# Nanobody variants against a Micrarchaeota phosphoribosyltransferase

The starting design was a nanobody (VHH) that sat against a phosphoribosyltransferase from a Micrarchaeota archaeon, using all three CDRs and a little framework. Nothing here was measured: every structure and every effect on binding is a computed prediction.

Target: MKLLSISWADNAKLCEGLASTISSSGFRPDMIVGISRGGLVPARILSDILGVRELFTIRVSFYTGVGKTATAPKIVQPLVERLEGKRVLLVDDVSDTGKSLIVAKEHLENMGAREVKVATLHFKPHSKFRPDFFVSKTDAWLVYPWEKHESAKELGKKVSEL

Starting nanobody: EVQLVESGGGLVKPGGSLRLSCAASGFRLEDWAMFWFRQAPGKEREFVSAIKPSWNILYADSVKGRFTISRDNAKNSLYLQMNSLRAEDTAVYYCVTKNSGDPLLRRYWGQGTLVTVSS

Co-folded model of the target and the binder:
Amino acid sequence: MKLLSISWADNAKLCEGLASTISSSGFRPDMIVGISRGGLVPARILSDILGVRELFTIRVSFYTGVGKTATAPKIVQPLVERLEGKRVLLVDDVSDTGKSLIVAKEHLENMGAREVKVATLHFKPHSKFRPDFFVSKTDAWLVYPWEKHESAKELGKKVSEL
Amino acid sequence: EVQLVESGGGLVKPGGSLRLSCAASGFRLEDWAMFWFRQAPGKEREFVSAIKPSWNILYADSVKGRFTISRDNAKNSLYLQMNSLRAEDTAVYYCVTKNSGDPLLRRYWGQGTLVTVSS
């Protein structure tokens, strides 16, 4: 496996490409929902490019505490807006396992969304969830610019090496 | 309570092989990022290998092609197959985990298992 470090400049290009892909499809969302934390930066940039002011976040977590039996992802910070009749763009940075995206999409559908389409910057080949929109397919170990400090710590590297 | 217990260390000649195991309890190993780190005497700990809840795997350059990380979800265990061992691989090997959903980003470490590569 290969480490792929993404600069802020690269991220800007990826977000422009993603927005272009969404626009070309004819999908016109009423709302953008970012999955905390990886989806926050892409969602904010897409809000600007696509001209969608209605921007919200939800949070999905695998962890439910030590000693608890639940291991599946759960919505721990739900959306409180009513979504009846709305076309929703759900945004994350990468479809990795796909588990968070499945749970988040089902949550939005259960809240009455007319349509939920999913956008990510990257899509992993073995993910259980293929996004409706993505820029690039990769099996690399990704390091996005907003996680360089965490990744450096995890890998025993200096931030400057990423 | 999260616990990680390493085993399988020992003395081996250069060119030999060892398989390290890490038994995990208190969480489902397949849902967390799992790591191997090592620390040689008098040196800082260094990254060896990682596996994400997805199948993404990463190796340090010094071990690529010789070491293989794997997991057995049924046994809730992590493994490191170490082949073509060299003197420089002598270290205490640690199993480490991190829950990406933990707001404190806490890392959990095992006690370590000693690998000695010597003639």

Numbering is sequential along each chain and follows no antibody scheme. The binder's A50, K52 and L58, all in CDR2, gathered around W141 on a target strand. L58 also reached target L3 and L155, the latter shared with the binder's framework F47. Nearby, binder S54 hydrogen-bonded to target D96, and binder N56 to target K124 and the D139 backbone. On a target helix, E154 lay against binder F35 and formed a salt bridge with binder K98. Another salt bridge joined D31 in CDR1 to target K99.

## Trial 1: K52N+N99I

K52N+N99I was predicted to weaken binding relative to the start. K52 in CDR2 had rested on target W141, while N99 in CDR3 only grazed target Y63. The variant could not be placed reliably. Losing the long lysine chain against the indole is a plausible cause, but neither edit was tried alone.

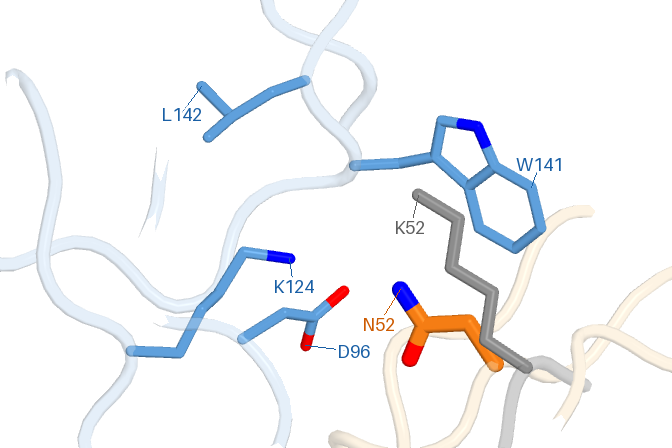
K52N is shown near target D96, K124 and W141, with the old side chain gray, the new one orange and target residues blue. Here and below, any dashes link polar atoms that lie close in one sampled model; the discussion ignores those that don't recur across predictions.

## Trial 2: D102W+R107N

With D102W+R107N, predicted binding was essentially unchanged, and the start remained the current lead. In CDR3, D102 had hardly met target Y63, whereas the tryptophan lay against it and made a main-chain hydrogen bond with target F62. The edit at binder 107 gave up a hydrogen bond to the target's K153 backbone. The pose also shifted, moving binder R28 from target T71 to T69 and A70. Gains and losses may have cancelled.

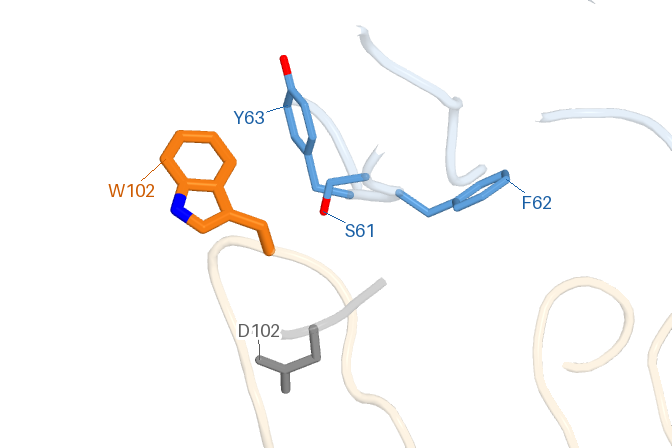
D102W is shown beside target S61, F62 and Y63, with the old binder laid onto the new pose.

## Trial 3: W55G+N56T

The CDR2 pair W55G+N56T was predicted to strengthen binding and became the current lead. Binder W55 had only brushed target M1, so glycine sacrificed little contact. Threonine at 56 kept the hydrogen bond to target K124, lost the one to the D139 backbone and added packing against W141. Its hydroxyl and methyl groups seem suited to a spot between a lysine and an aromatic ring, although the flexibility of glycine could also have contributed.

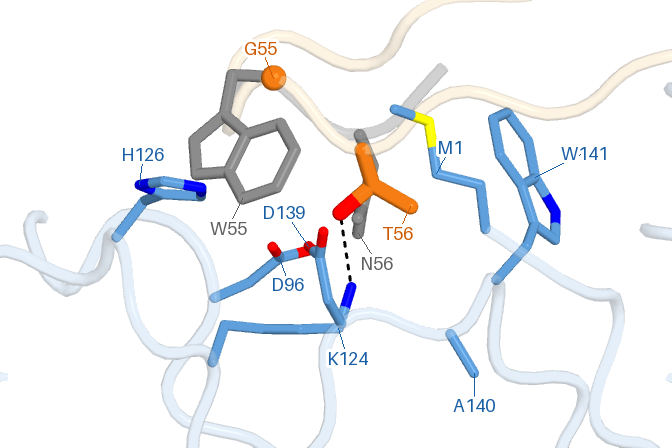
W55G+N56T is shown with target M1, K124, D139 and W141.

## Trial 4: G26F+F35D

G26F+F35D, both in CDR1, weakened predicted binding severely and left no trustworthy pose. Binder G26 had been at the fringe, near target T69, while binder F35 had lain against target E154. An aspartate there would put one carboxylate beside another, which makes F35D the likelier culprit, though the pair does not prove it.

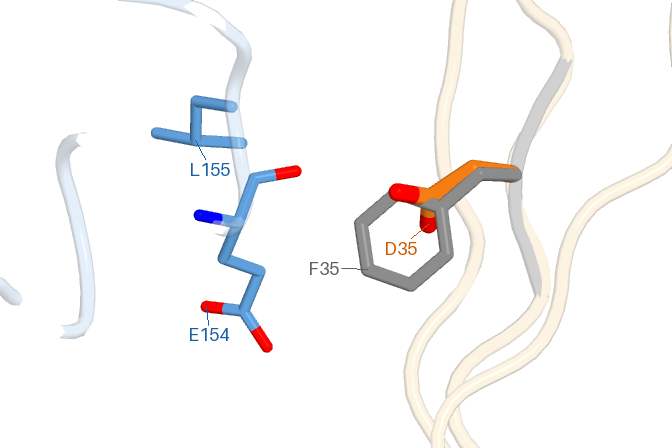
F35D is shown near target E154 and L155, with the variant laid onto the earlier design's pose.

## Trial 5: A33R

A33R was predicted to strengthen binding and was carried forward. The CDR1 alanine had made no persistent contact, but arginine reached target E154, lying along it and forming a salt bridge. Elsewhere, binder K52 gained a salt bridge with target D96 and binder S54 met target T97, while binder W32 lost its packing against target T69. The simplest reading is that the exposed glutamate welcomed more positive charge alongside binder K98.

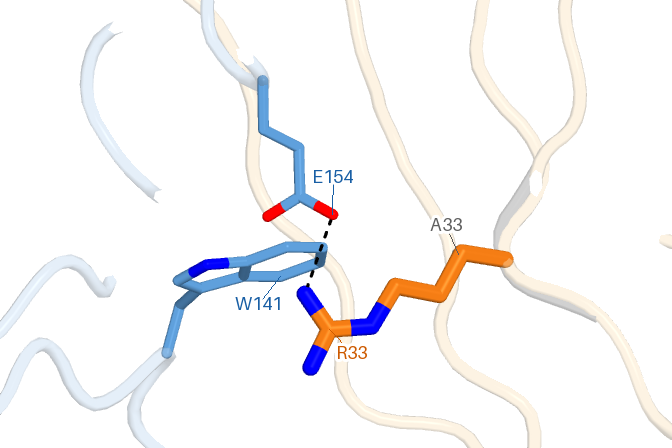
A33R is shown with target W141 and E154.

## Trial 6: I57T+G101D

I57T+G101D made no appreciable difference to predicted binding and was not kept. In CDR2, residue 57 only skimmed target W141 as either isoleucine or threonine. In CDR3, G101 had been marginally in touch with target Y63, and aspartate added a hydrogen bond to the target's F62 backbone. That bond may only have repaid the cost of stripping water from a carboxylate.

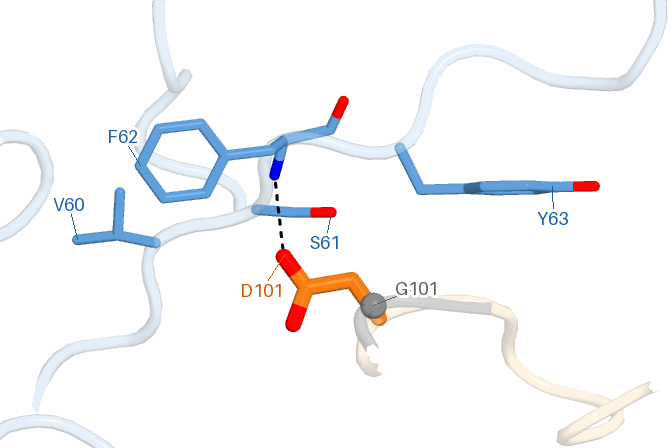
G101D is shown beside target V60, S61, F62 and Y63.

## Trial 7: T56V

Binding was predicted to weaken with T56V. Valine has nearly the shape of threonine, and it still sat against target W141 and K124, but it could not hydrogen-bond to the lysine. This clean comparison suggests that the hydroxyl at binder 56 mattered in its own right.

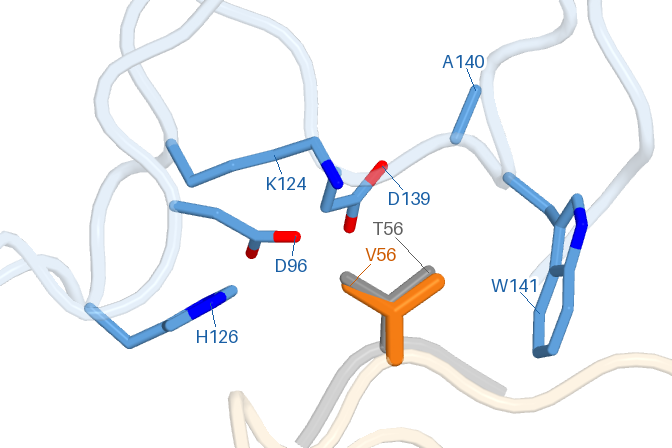
T56V is shown among target K124, D139 and W141.

## Trial 8: F35M

F35M was predicted to weaken binding. Where the phenyl ring had pressed against target E154, methionine scarcely reached it, and the salt bridge from binder K98 to that glutamate disappeared. New packing of binder W32 against target T69, and of binder R33 against target W141, did not compensate. The rigid ring may have held the glutamate in position for the lysine.

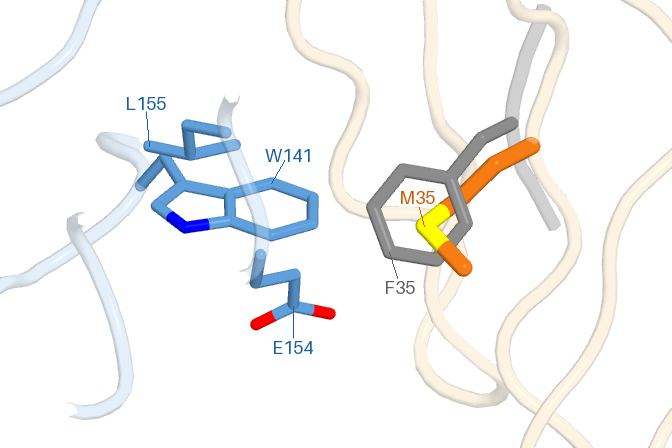
F35M is shown with target W141, E154 and L155.

## Trial 9: M34L+S100P

M34L+S100P left predicted binding about where it was, so the current lead stood. Neither position 34 in CDR1 nor position 100 in CDR3 held a lasting contact with the target, before or after. A neutral pair cannot show whether each edit was neutral by itself.

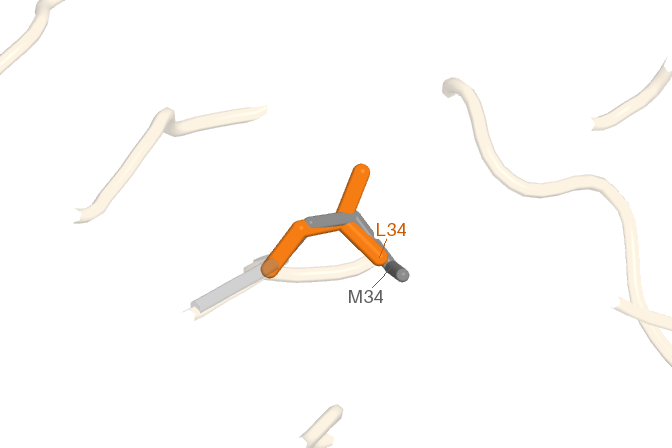
M34L is shown with no target residue close enough to be drawn.

## Trial 10: R33Y+S54R

R33Y+S54R was predicted to weaken binding greatly, and no dependable pose emerged. Tyrosine at binder 33 could not supply the arginine's salt bridge with target E154. Binder S54 had fitted closely against target D96 and T97, hydrogen-bonding to the aspartate, and arginine may have been too large there despite its complementary charge. Either edit, or both, could account for the loss.

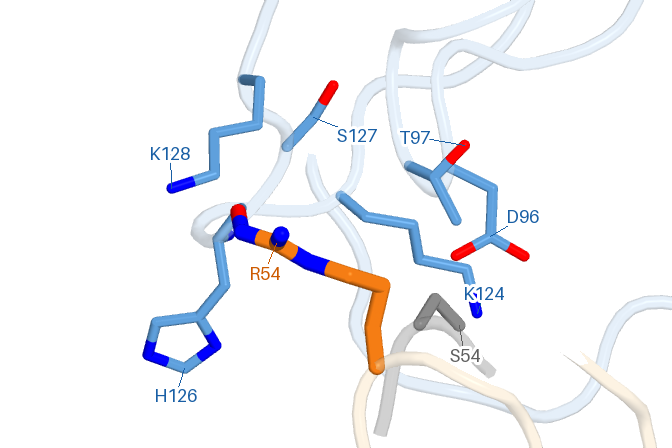
S54R is shown near target D96, T97, K124 and H126.

## Trial 11: F35I

F35I weakened predicted binding. Like methionine, isoleucine made only glancing contact with target E154, and the salt bridge from binder K98 was again lost. Binder F37 picked up target G156 and binder T56 picked up target M1, without making up the difference. Hydrophobicity alone was apparently not enough at binder 35, which points to the size and flat face of the ring.

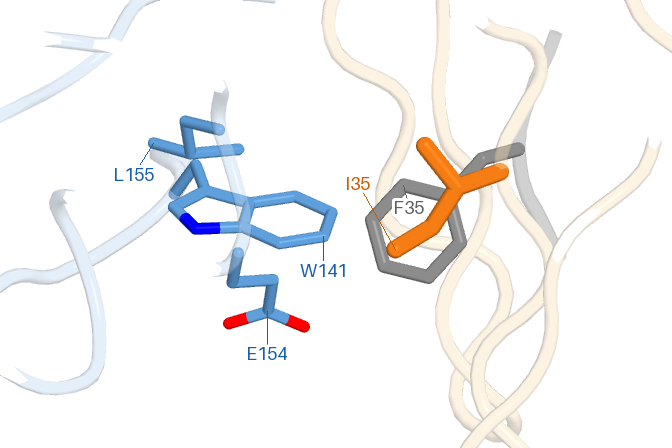
F35I is shown beside target W141, E154 and L155.

## Trial 12: R106K

Predicted binding held level with R106K, and the edit was not retained. The CDR3 arginine had hydrogen-bonded to target Y63, whereas lysine found no regular partner. Meanwhile, binder R28 and D31 gained hydrogen bonds to the target backbone at T69 and T71, respectively, and binder L58 lost touch with target K2. Either the bond to the tyrosine was worth little or the CDR1 gains offset it.

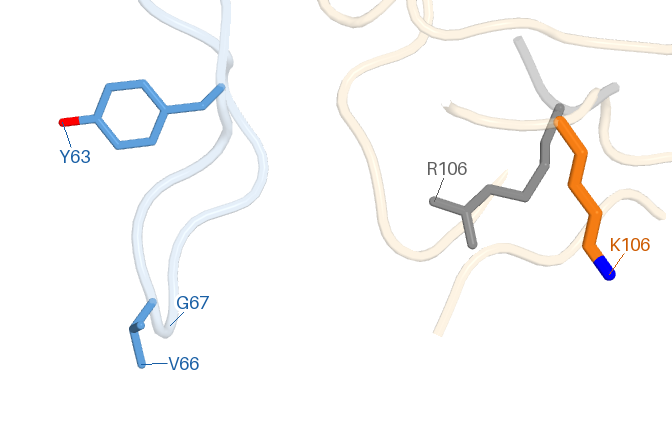
R106K is shown with target Y63, V66 and G67.

## Trial 13: L58F

L58F was predicted to weaken binding sharply. The CDR2 leucine had nestled among target K2, L3, W141 and L155. Phenylalanine kept most of these neighbours, exchanging K2 for K157, so the contacts alone do not explain so large a loss. The ring may have fitted poorly in a hydrophobic site that matched leucine's shape.

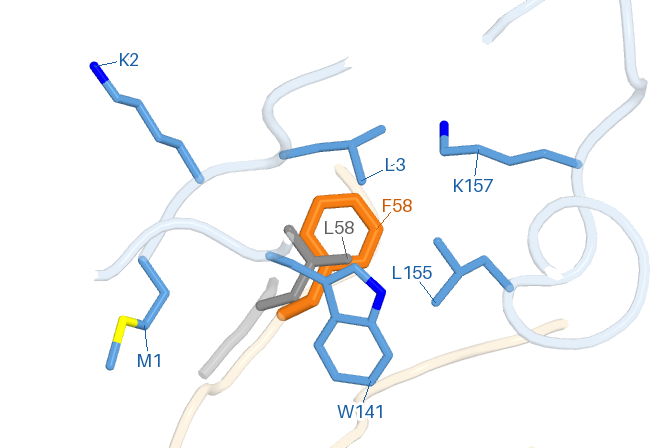
L58F is shown among target K2, L3, W141, L155 and K157.

## Trial 14: S100P

On its own, S100P was predicted to strengthen binding, and it joined the current lead. Serine had made no stable contact, but proline settled against target F62. Binder R28 and D31 also gained hydrogen bonds to the target backbone at T69 and T71, although R28 came close to the like charge of target K99.

Proline sits well against aromatic rings and may also have stiffened CDR3. In trial 9 the same edit gave neither this contact nor a benefit, which suggests that M34L interfered, perhaps by altering how the loop sat.

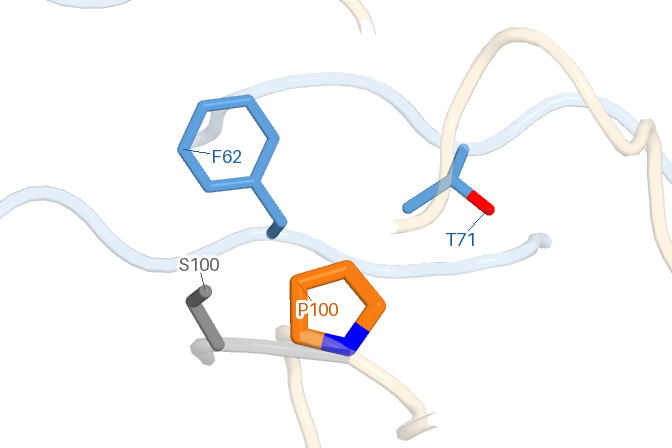
S100P is shown with target F62 and T71.

## Trial 15: D31S+L58I

D31S+L58I brought a large drop in predicted binding. Serine at binder 31 lost the salt bridge with target K99, along with the packing and backbone hydrogen bond at target T71. Isoleucine at binder 58 kept target L3 and W141 but no longer reached K2 or L155. Gains elsewhere, including a main-chain hydrogen bond from binder G101 to target F62, fell short. Both edits removed contacts, so the blame cannot be apportioned.

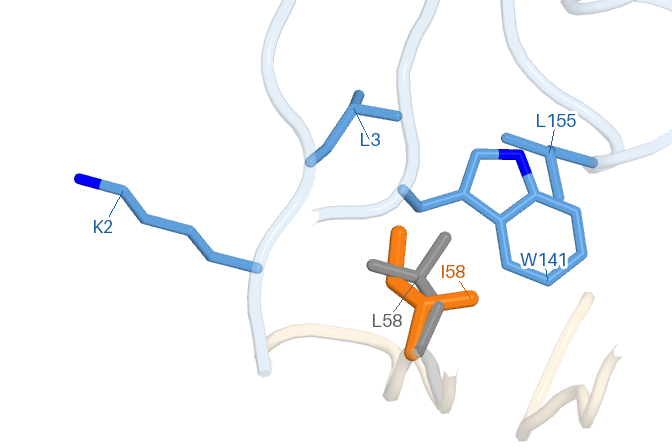
L58I is shown near target K2, L3, W141 and L155.

## Trial 16: S54T

S54T was predicted to weaken binding. Threonine preserved the serine's hydrogen bond to target D96 and its packing against D96 and T97, so the contacts offer no explanation. One possibility, consistent with the arginine in trial 10, is that this part of CDR2 had little room for anything larger than serine.

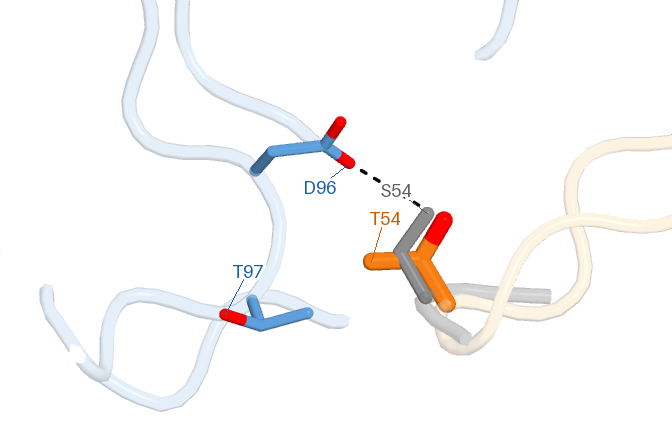
S54T is shown beside target D96 and T97.

## Trial 17: T56K+L58I

With T56K+L58I, binding was predicted to be far weaker, and the binder's placement became uncertain. In the current lead, binder T56 hydrogen-bonded to target K124 and D139 and leaned on W141, so a lysine there would bring bulk and positive charge close to the target's own lysine. L58I again altered the residue spanning target K2, L3, W141 and L155. Both variants carrying it fared badly, but it was never tested alone.

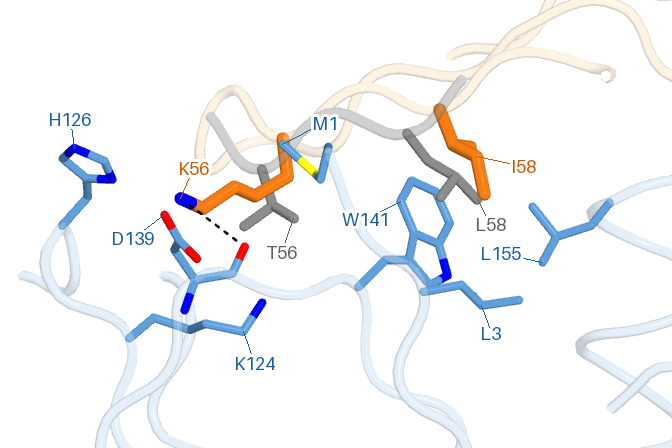
T56K+L58I is shown with target L3, K124, D139, W141 and L155.

## The final design

The best design was the lead from trial 14, carrying A33R+W55G+N56T+S100P. It was predicted to bind far more strongly than the start, and its interface was modelled with confidence.

Final nanobody: EVQLVESGGGLVKPGGSLRLSCAASGFRLEDWRMFWFRQAPGKEREFVSAIKPSGTILYADSVKGRFTISRDNAKNSLYLQMNSLRAEDTAVYYCVTKNPGDPLLRRYWGQGTLVTVSS

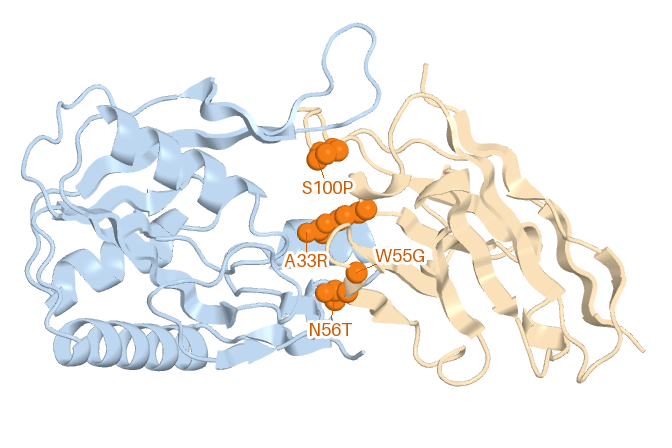
The whole final complex is shown with the target pale blue, the binder pale orange and the side chains changed by A33R+W55G+N56T+S100P as orange spheres.

## What this target wants from a binder

The predictions favored a close fit to the target's hydrophobic patch of L3, W141 and L155. Leucine at binder 58 supplied it, supported by binder F47, A50 and K52. Phenylalanine at 58 was strongly disfavored, and isoleucine was suspect.

Around target E154, they favored positive charge from binder R33 and K98, together with phenylalanine at binder 35. Methionine or isoleucine in place of that ring cost the lysine's salt bridge, and an acid there looked a poor choice.

Against the target loops bearing D96, T97, K124 and D139, small hydroxyl side chains did best: serine at binder 54 and threonine at 56, the latter introduced with glycine at 55. An extra methyl at 54 or a missing hydroxyl at 56 weakened predicted binding, and long basic residues at either position appeared only in much poorer variants.

The predictions also favored proline at binder 100 against target F62, with binder M34 left in place, and were consistent with keeping an acid at binder 31 opposite target K99. Variants edited at binder 57, 101, 102, 106 and 107 changed little overall. The substitutions to avoid lay chiefly at binder 35, 54, 56 and 58, where even conservative edits were predicted to weaken binding.